# Mutating a helical minibinder against a DUF86 domain-containing protein

Our target is a DUF86 domain-containing protein from an Actinomycetota bacterium, or possibly one domain of it: MSWTISELRAELAQGDELMTTAISGGVEAFIANQADQDVVAWRLYRIAEGTCQLASEARGQYPTVAWPELRKLRNRLAHHFRTINPVFIFVYSAMDVPKMRHALRETTAP

And here is our starting binder, 76 residues long: MHPFIVKLLSLVRQWEVEKAKADALKAAGAEKHRAAIEAVEAVMDELRRQSHETMDDYYRDEDGPNAAVLLGEDNQ

Co-folded model of the target and the binder:
């Protein structure tokens, strides 16, 4: 059962405020706050899982999204969640998620 | 502690500085905020690239940390 792009967008929208709030104090505050780390890790996992559940033709329509890196992220969160350094998930939520969100919106912009 | 993490943190801090500069220019209505946004985007792209490379070096994709234990490192 494949996800649609619409379902992936919904997952991004649901997580956006939570992740933005969790990282808003900067990287040092994030490293010191386990609760914020847990929020970001869980929301990143949901997004990464969603990218893995998309049909391949849907992924091809958004070539600027880093699909292989999101698959790697999903695997690492699923298999190594106890050892993942919080700096990695900070960077994903601060850099990769906004870029993916913008890329998924560009097909609706003329 | 980990050299890869130290470098990554340095880039994150650089990004935070550039973002604060760009945000201040936008808030002030400065006509030059476009150039500041481009600088932020350049740092973001480099940070993303280095984070992906560092994570790849830090963790094996399919094998995980347990499978990354040195098996046969002194093998003939």
């Amino acid at each position: 059962m494949s996800w649609t792009i619409s379902e992936l967008r919904a997952e991004l929208a649901q997580g956006d405020e939570l992740m933005t709030t969790a990282i808003s104090g900067g990287v040092e505050a994030f490293i010191a706050n386990q609760a914020d780390q847990d929020v970001v890790a869980w929301r990143l996992y949901r997004i990464a899982e969603g990218t893995c559940q998309l049909a391949s033709e849907a992924r091809g329509q958004y070539p600027t999204v880093a699909w292989p890196e999101l698959r790697k992220l999903r695997n690492r969160l699923a298999h190594h969640f106890r050892t993942i350094n919080p700096v990695f998930i900070f960077v994903y939520s601060a850099m990769d998620v906004p870029k993916m969100r913008h890329a998924l919106r560009e097909t609706t912009a003329p | 502690m980990h050299p890869f993490i130290v470098k990554l943190l340095s880039l994150v801090r650089q990004w935070e500085v550039e973002k604060a500069k760009a945000d201040a220019l936008k808030a002030a209505g400065a006509e030059k905020h476009r150039a500041a946004i481009e600088a932020v985007e350049a740092v973001m792209d480099e940070l993303r690239r280095q984070s992906h490379e560092t994570m790849d070096d830090y963790y094996r994709d399919e094998d995980g940390p347990n499978a990354a234990v040195l098996l046969g490192e002194d093998n003939q």

Let's look at the site. The target presents a largely hydrophobic surface made of V27, V87, F88, F90, V91, Y92, A94 and M95, bordered by charged residues such as E28, E69, K72, R76, D96 and K99. The binder lays its first two helices across it.

Every structure and outcome you will meet is computed, and none has been checked by experiment. Each mutant is built on the running best and compared with it, beginning with the starting design.

## D56->E + Y59->T

We begin with two mutations in helix 2. Binder D56 forms salt bridges with target K72 and R76, close to the like-charged E69. Binder Y59 packs against target R76, H80, I84 and F88 and hydrogen-bonds to the backbone of N85.

With this pair, the predicted interaction is undermined, and we drop it. The mutant has no reliable pose to inspect. Threonine is probably too short to replace the ring, but the longer acid could also be responsible.

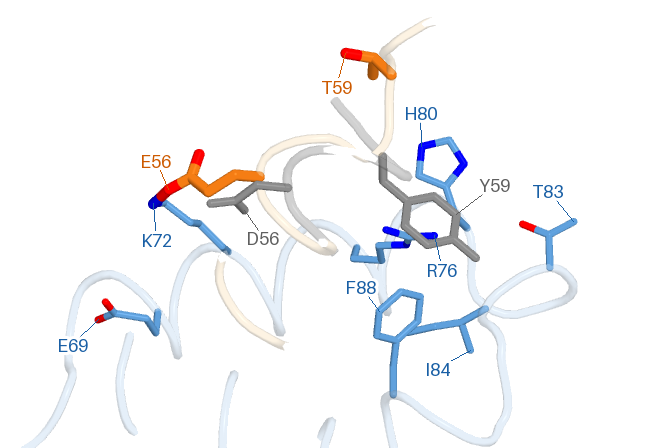
Here are D56->E + Y59->T near target K72, R76, H80 and F88, with old side chains in gray, new ones in orange and target residues in blue. Dashes in these pictures mark polar contacts in a single prediction; the description keeps to bonds found in a majority of the models.

## R60->K

Binder R60, also in helix 2, makes no lasting contact with the target.

The lysine mutant comes out level in predicted affinity, so R60 stays. Lysine makes no lasting contact either, and exchanging positive charges away from the interface presumably matters little.

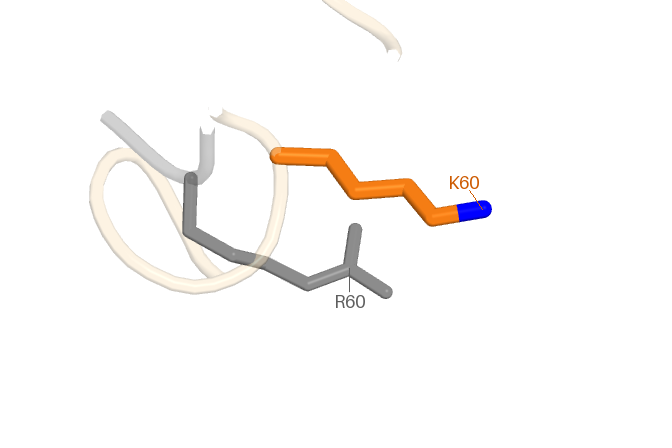
This is R60->K, with no target residue near enough to draw.

## H52->L

Binder H52, in helix 2, rests against target E69 and Y92 and hydrogen-bonds to D96.

Relative to the running best, leucine hardly alters the predicted association, and we keep histidine. Be cautious here: leucine cannot make that hydrogen bond, but the pose is too uncertain to tell us whether anything compensates.

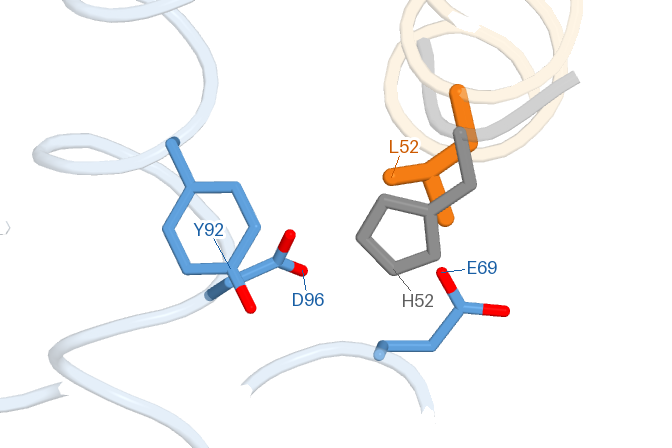
We see H52->L beside target E69, Y92 and D96.

## P65->L

Binder P65 sits in the loop after helix 2, without steady target contact.

P65->L leaves predicted binding about unchanged and is not kept. Leucine also stays clear of the target, so its hydrophobic surface seems to find no partner.

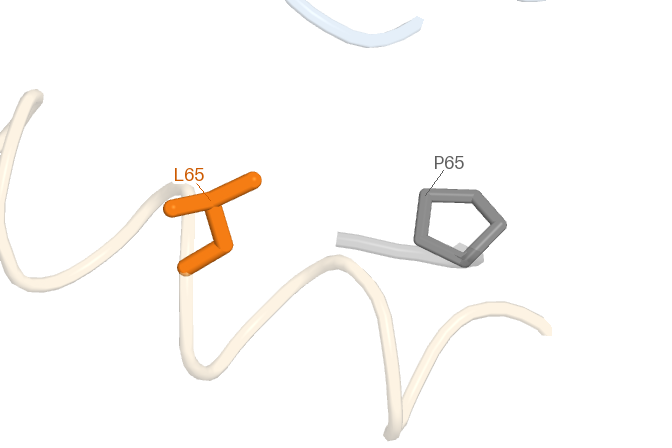
For P65->L, the old binder is laid onto the new pose, and no target residue is close enough to show.

## V12->I + E62->L

Binder V12, in helix 1, packs against target V27 and F90. Binder E62, in helix 2, has no regular partner on the target.

These mutations reinforce the predicted interaction, and the mutant becomes the running best. I12 additionally reaches target V91, while L62 just brushes target H80 and T83. Either could be helping, and this mutant alone cannot separate them.

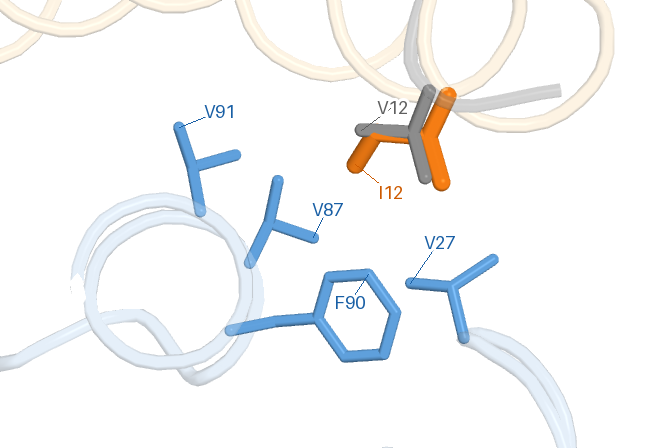
The V12->I mutation is shown among target V27, V87, F90 and V91.

## I12->V

Now we put valine back and retain L62. Binder I12 currently touches target V27, F90 and V91.

The reversion brings a gain in predicted affinity, and we carry it forward. V12 gives up target V91. Elsewhere, binder M55 reaches target K72 and binder Y58 hydrogen-bonds to target N85, while binder S51 and T54 lose packing.

Notice that E62->L is now the only difference from the start, so it earns the credit, although its light contacts hardly explain the benefit. Isoleucine was apparently a little too bulky.

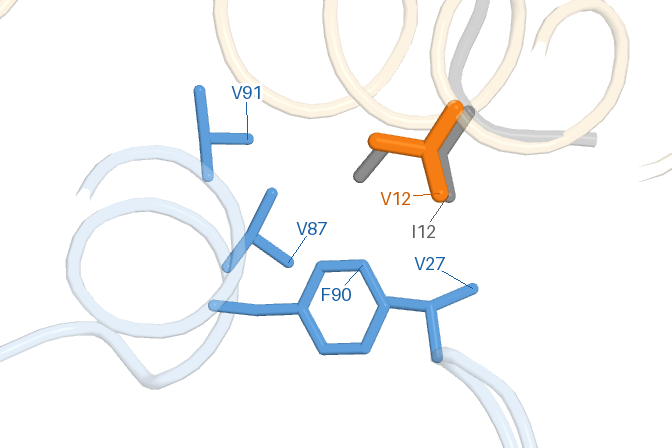
The reversal, I12->V, appears with target V27, V87, F90 and V91.

## W15->L

Binder W15, in helix 1, lies against target F90, A94 and M95.

Compared with the running best, leucine greatly weakens the predicted association, so tryptophan stays. We get no trustworthy pose. Since leucine is hydrophobic too, the likely requirement is the size and flat shape of the indole ring.

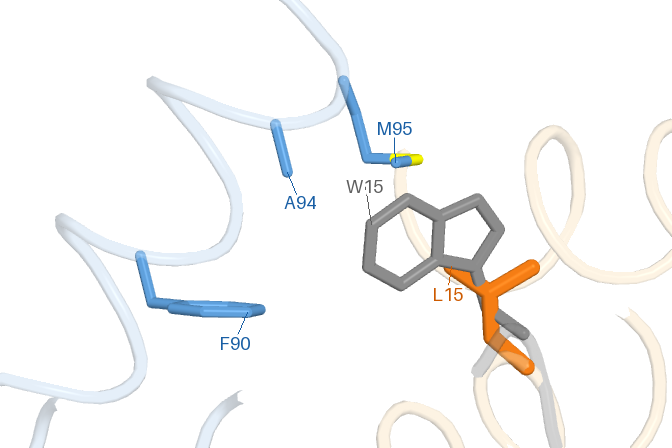
Here is W15->L next to target F90, A94 and M95.

## D63->Y

Binder D63, late in helix 2, forms a salt bridge with target R76.

D63->Y greatly strengthens predicted binding and gives us a new running best. Tyrosine trades the salt bridge for packing against target H80, and the pose shifts. Binder L8 gains target V91, binder V12 gains target M95, and binder E16 packs on target V27. Some contacts go, including that of binder W15 with target F90.

An exposed salt bridge is often worth little, because water competes for both charges. Ring against ring may be the better arrangement here, though the reseating of helix 1 could contribute too.

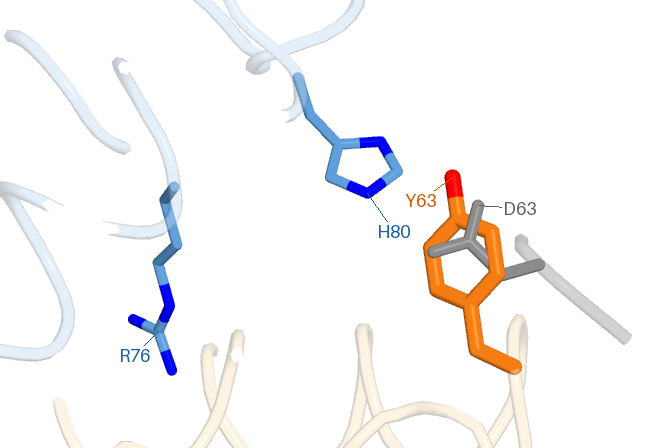
This view shows D63->Y with target R76 and H80.

## S51->R + Q76->E

Binder S51, in helix 2, only grazes target V91 and M95. Binder Q76, the last residue of the chain, rests on target R71.

With these two mutations, the predicted interaction is severely undermined, and both are discarded. R51 packs on target V91 and M95 and forms a salt bridge with D96, but E76 loses its hold on the target, and binder L8 loses target V91. Arginine may crowd the hydrophobic surface, or the tail contact may matter. Either way, a new salt bridge is no guarantee of improvement.

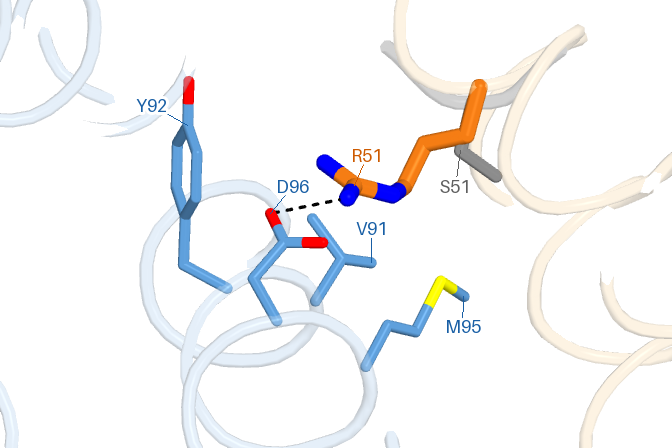
The S51->R mutation is drawn with target V91, Y92, M95 and D96.

## L9->I

Binder L9, in helix 1, touches target V27 and V87.

Predicted affinity for the isoleucine mutant is on a par with the running best, which we keep. I9 holds target V87 and lets go of V27, suggesting that the latter contact contributes little.

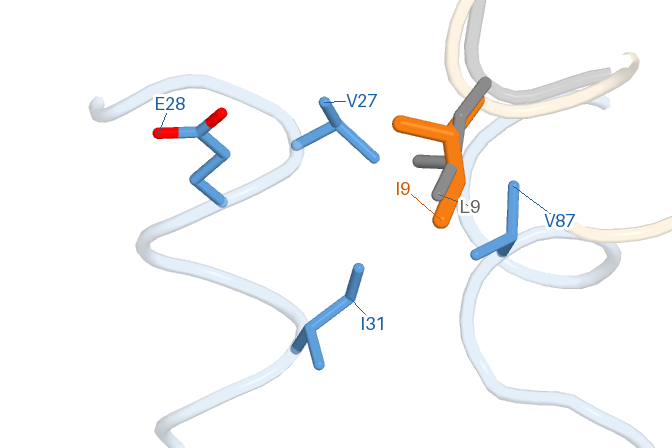
We see L9->I near target V27, E28, I31 and V87.

## D74->E

Binder D74, in the tail, makes a salt bridge with target R71 and a hydrogen bond with N75.

Against the running best, glutamate makes little difference to the predicted association, and aspartate stays. The salt bridge survives and the hydrogen bond goes. A flexible tail can probably accommodate either length of acid.

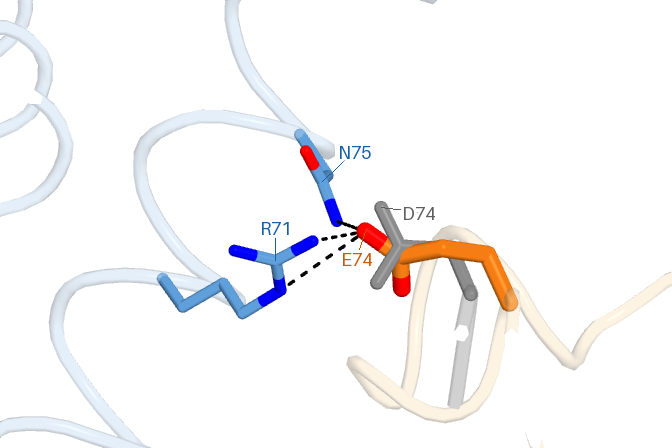
Here is D74->E beside target R71 and N75.

## V12->M

We return to binder V12, which now packs against target V27, F90 and M95.

V12->M weakens predicted binding, so we retain valine. Methionine keeps those partners and adds target V91, while binder E16 loses its packing on target V27. As with isoleucine, a larger side chain touches more and fares worse, perhaps because it keeps helix 1 from settling closely.

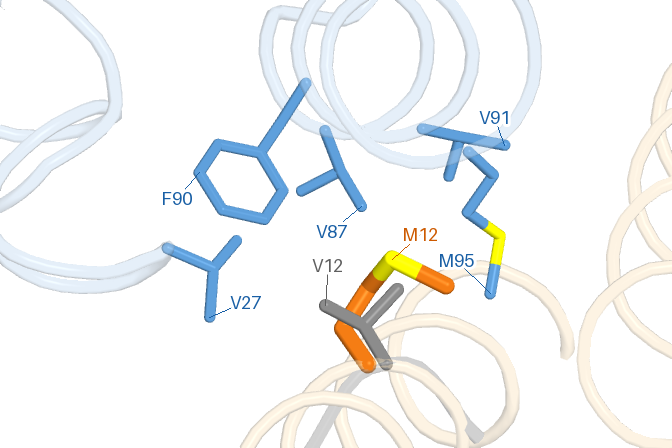
This is V12->M among target V27, F90, V91 and M95.

## R48->S

Binder R48, in helix 2, packs on target M95 and K99, hydrogen-bonds to the M95 backbone and forms a salt bridge with D96. It also puts a positive charge near that of K99.

With serine, the predicted interaction is essentially undisturbed, and the running best stands. S48 only skims target M95 and K99. Relief from charge repulsion may offset the lost contacts, or these exposed interactions may simply be worth little.

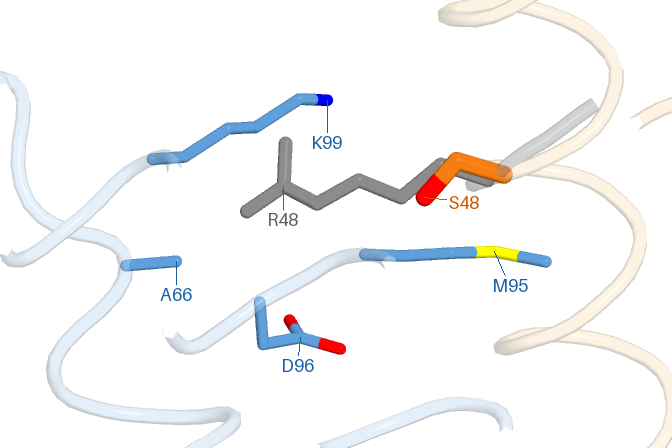
The R48->S mutation appears with target M95, D96 and K99.

## M55->N

Binder M55, midway along helix 2, nestles against target F88, V91 and Y92.

The asparagine mutant suffers a large loss in predicted affinity and is set aside. N55 reaches only target F88, and binder L8, L9 and V12 each lose a contact, although others form. A short polar amide probably leaves this hydrophobic space unfilled and is costly to strip of water.

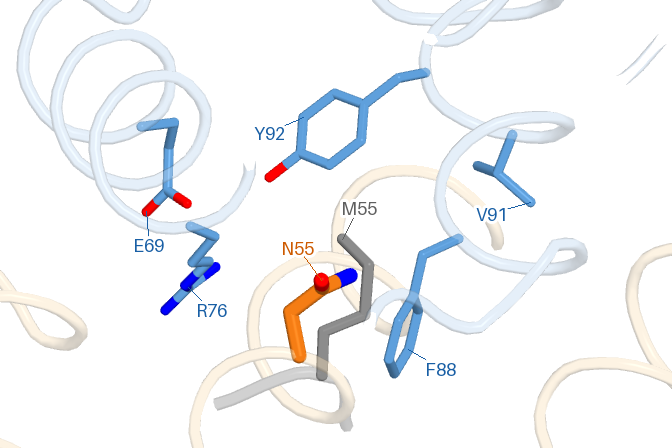
This view shows M55->N with target F88, V91 and Y92.

## Y63->Q + D74->S

Binder Y63 packs against target H80, while binder D74 engages target R71 and N75.

Relative to the running best, this pair sharply weakens the predicted association, and we keep neither mutation. Both new side chains lose steady contact, and the pose shifts. Losing the ring is a plausible cause, given what tyrosine brought, but the tail's salt bridge disappears too, so we cannot divide the blame.

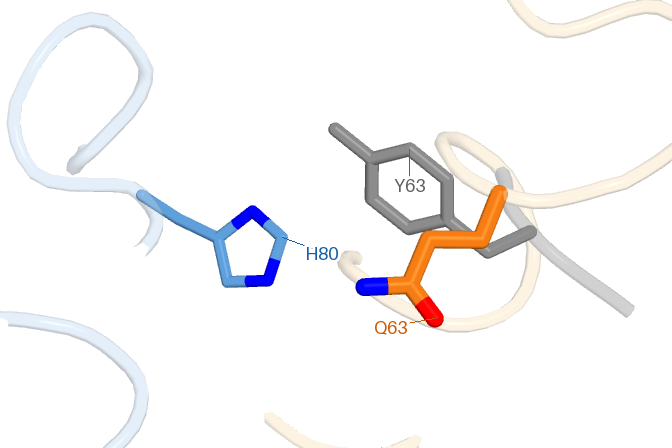
Here is Y63->Q beside target H80.

## E16->I

Binder E16, in helix 1, lies against target G26, V27 and F90 and hydrogen-bonds to the backbone of V27.

E16->I leaves predicted binding much as it was, so glutamate stays. Isoleucine still packs on target V27 and F90, and its hydrophobic surface may make up for the missing hydrogen bond.

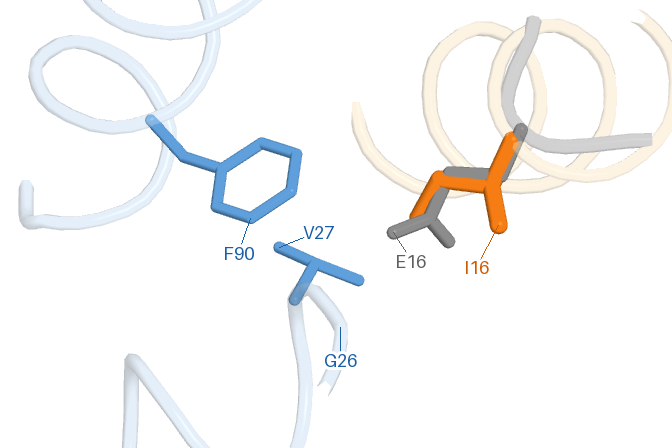
We see E16->I with target G26, V27 and F90.

## L9->Y

Back at binder L9, the target partners are V27 and V87.

With tyrosine, the predicted interaction holds roughly steady, and we keep leucine. The ring retains both partners and reaches target I31. This position seems to have room for bulk without rewarding it.

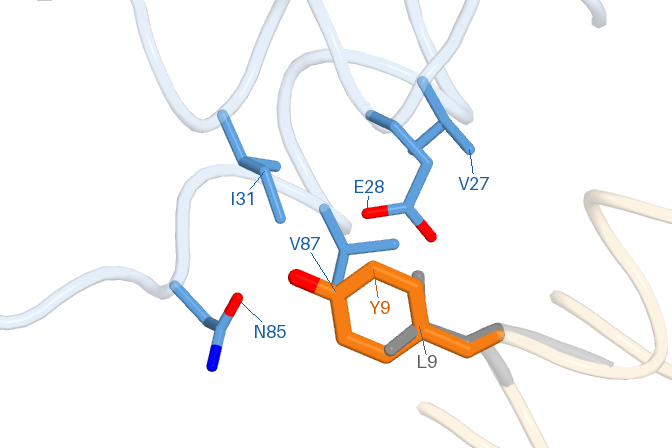
This is L9->Y near target V27, I31 and V87.

## Y58->F

Binder Y58, in helix 2, packs against target F88.

The phenylalanine mutant roughly matches the running best in predicted affinity and is not adopted. It touches the same target ring, so the hydroxyl appears dispensable in this pose.

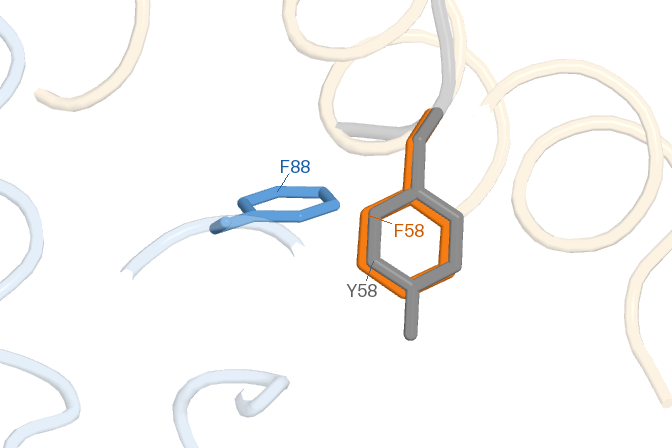
The Y58->F mutation is shown against target F88.

## L9->E

Now we place a charge at binder position 9, where leucine touches target V27 and V87.

Compared with the running best, glutamate scarcely changes the predicted association, and leucine remains. E9 keeps only target V87. With isoleucine, tyrosine and glutamate all tolerated, this is probably an edge position open to water.

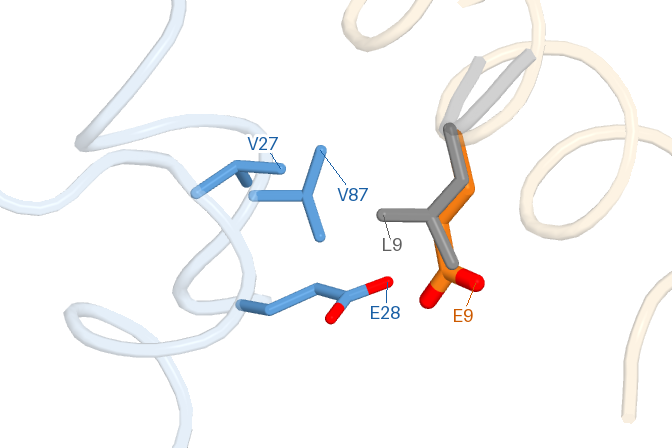
Here is L9->E beside target V27, E28 and V87.

## E62->L + D63->Y: the overall best

Our best design carries just these two mutations: MHPFIVKLLSLVRQWEVEKAKADALKAAGAEKHRAAIEAVEAVMDELRRQSHETMDDYYRDLYGPNAAVLLGEDNQ

Its modelled interface is confident, and its predicted binding is far better than the starting design's. Beyond the first two helices, binder V69 and L70 in helix 3 lie along target N75, R76, H79 and H80, and the binder's tail reaches target R71.

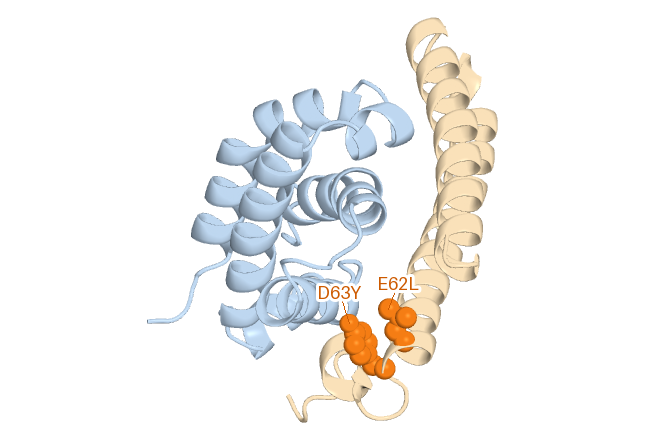
The whole final complex has the target in pale blue, the binder in pale orange and the side chains that differ from the start as orange spheres.

## What this target wants

The predictions favor well-fitted hydrophobic side chains on the target's central surface. That means tryptophan at binder position 15, against target A94 and M95, and methionine at binder position 55, against target F88, V91 and Y92. At binder position 12, they favor compact valine. Near target H80, they favor leucine at binder position 62 and tyrosine at 63 over the original acids.

Binder D56 with Y59, S51 with Q76, and the acid at 74 are prudent to preserve, though that evidence comes from paired mutations. There is more freedom at binder positions 9, 16, 48, 60 and 65, and either ring tried serves at 58.

So the predictions warn against shrinking binder W15, putting a short polar group at binder position 55 or enlarging binder V12. Above all, they favor a side chain that fits its space over one that merely adds contacts.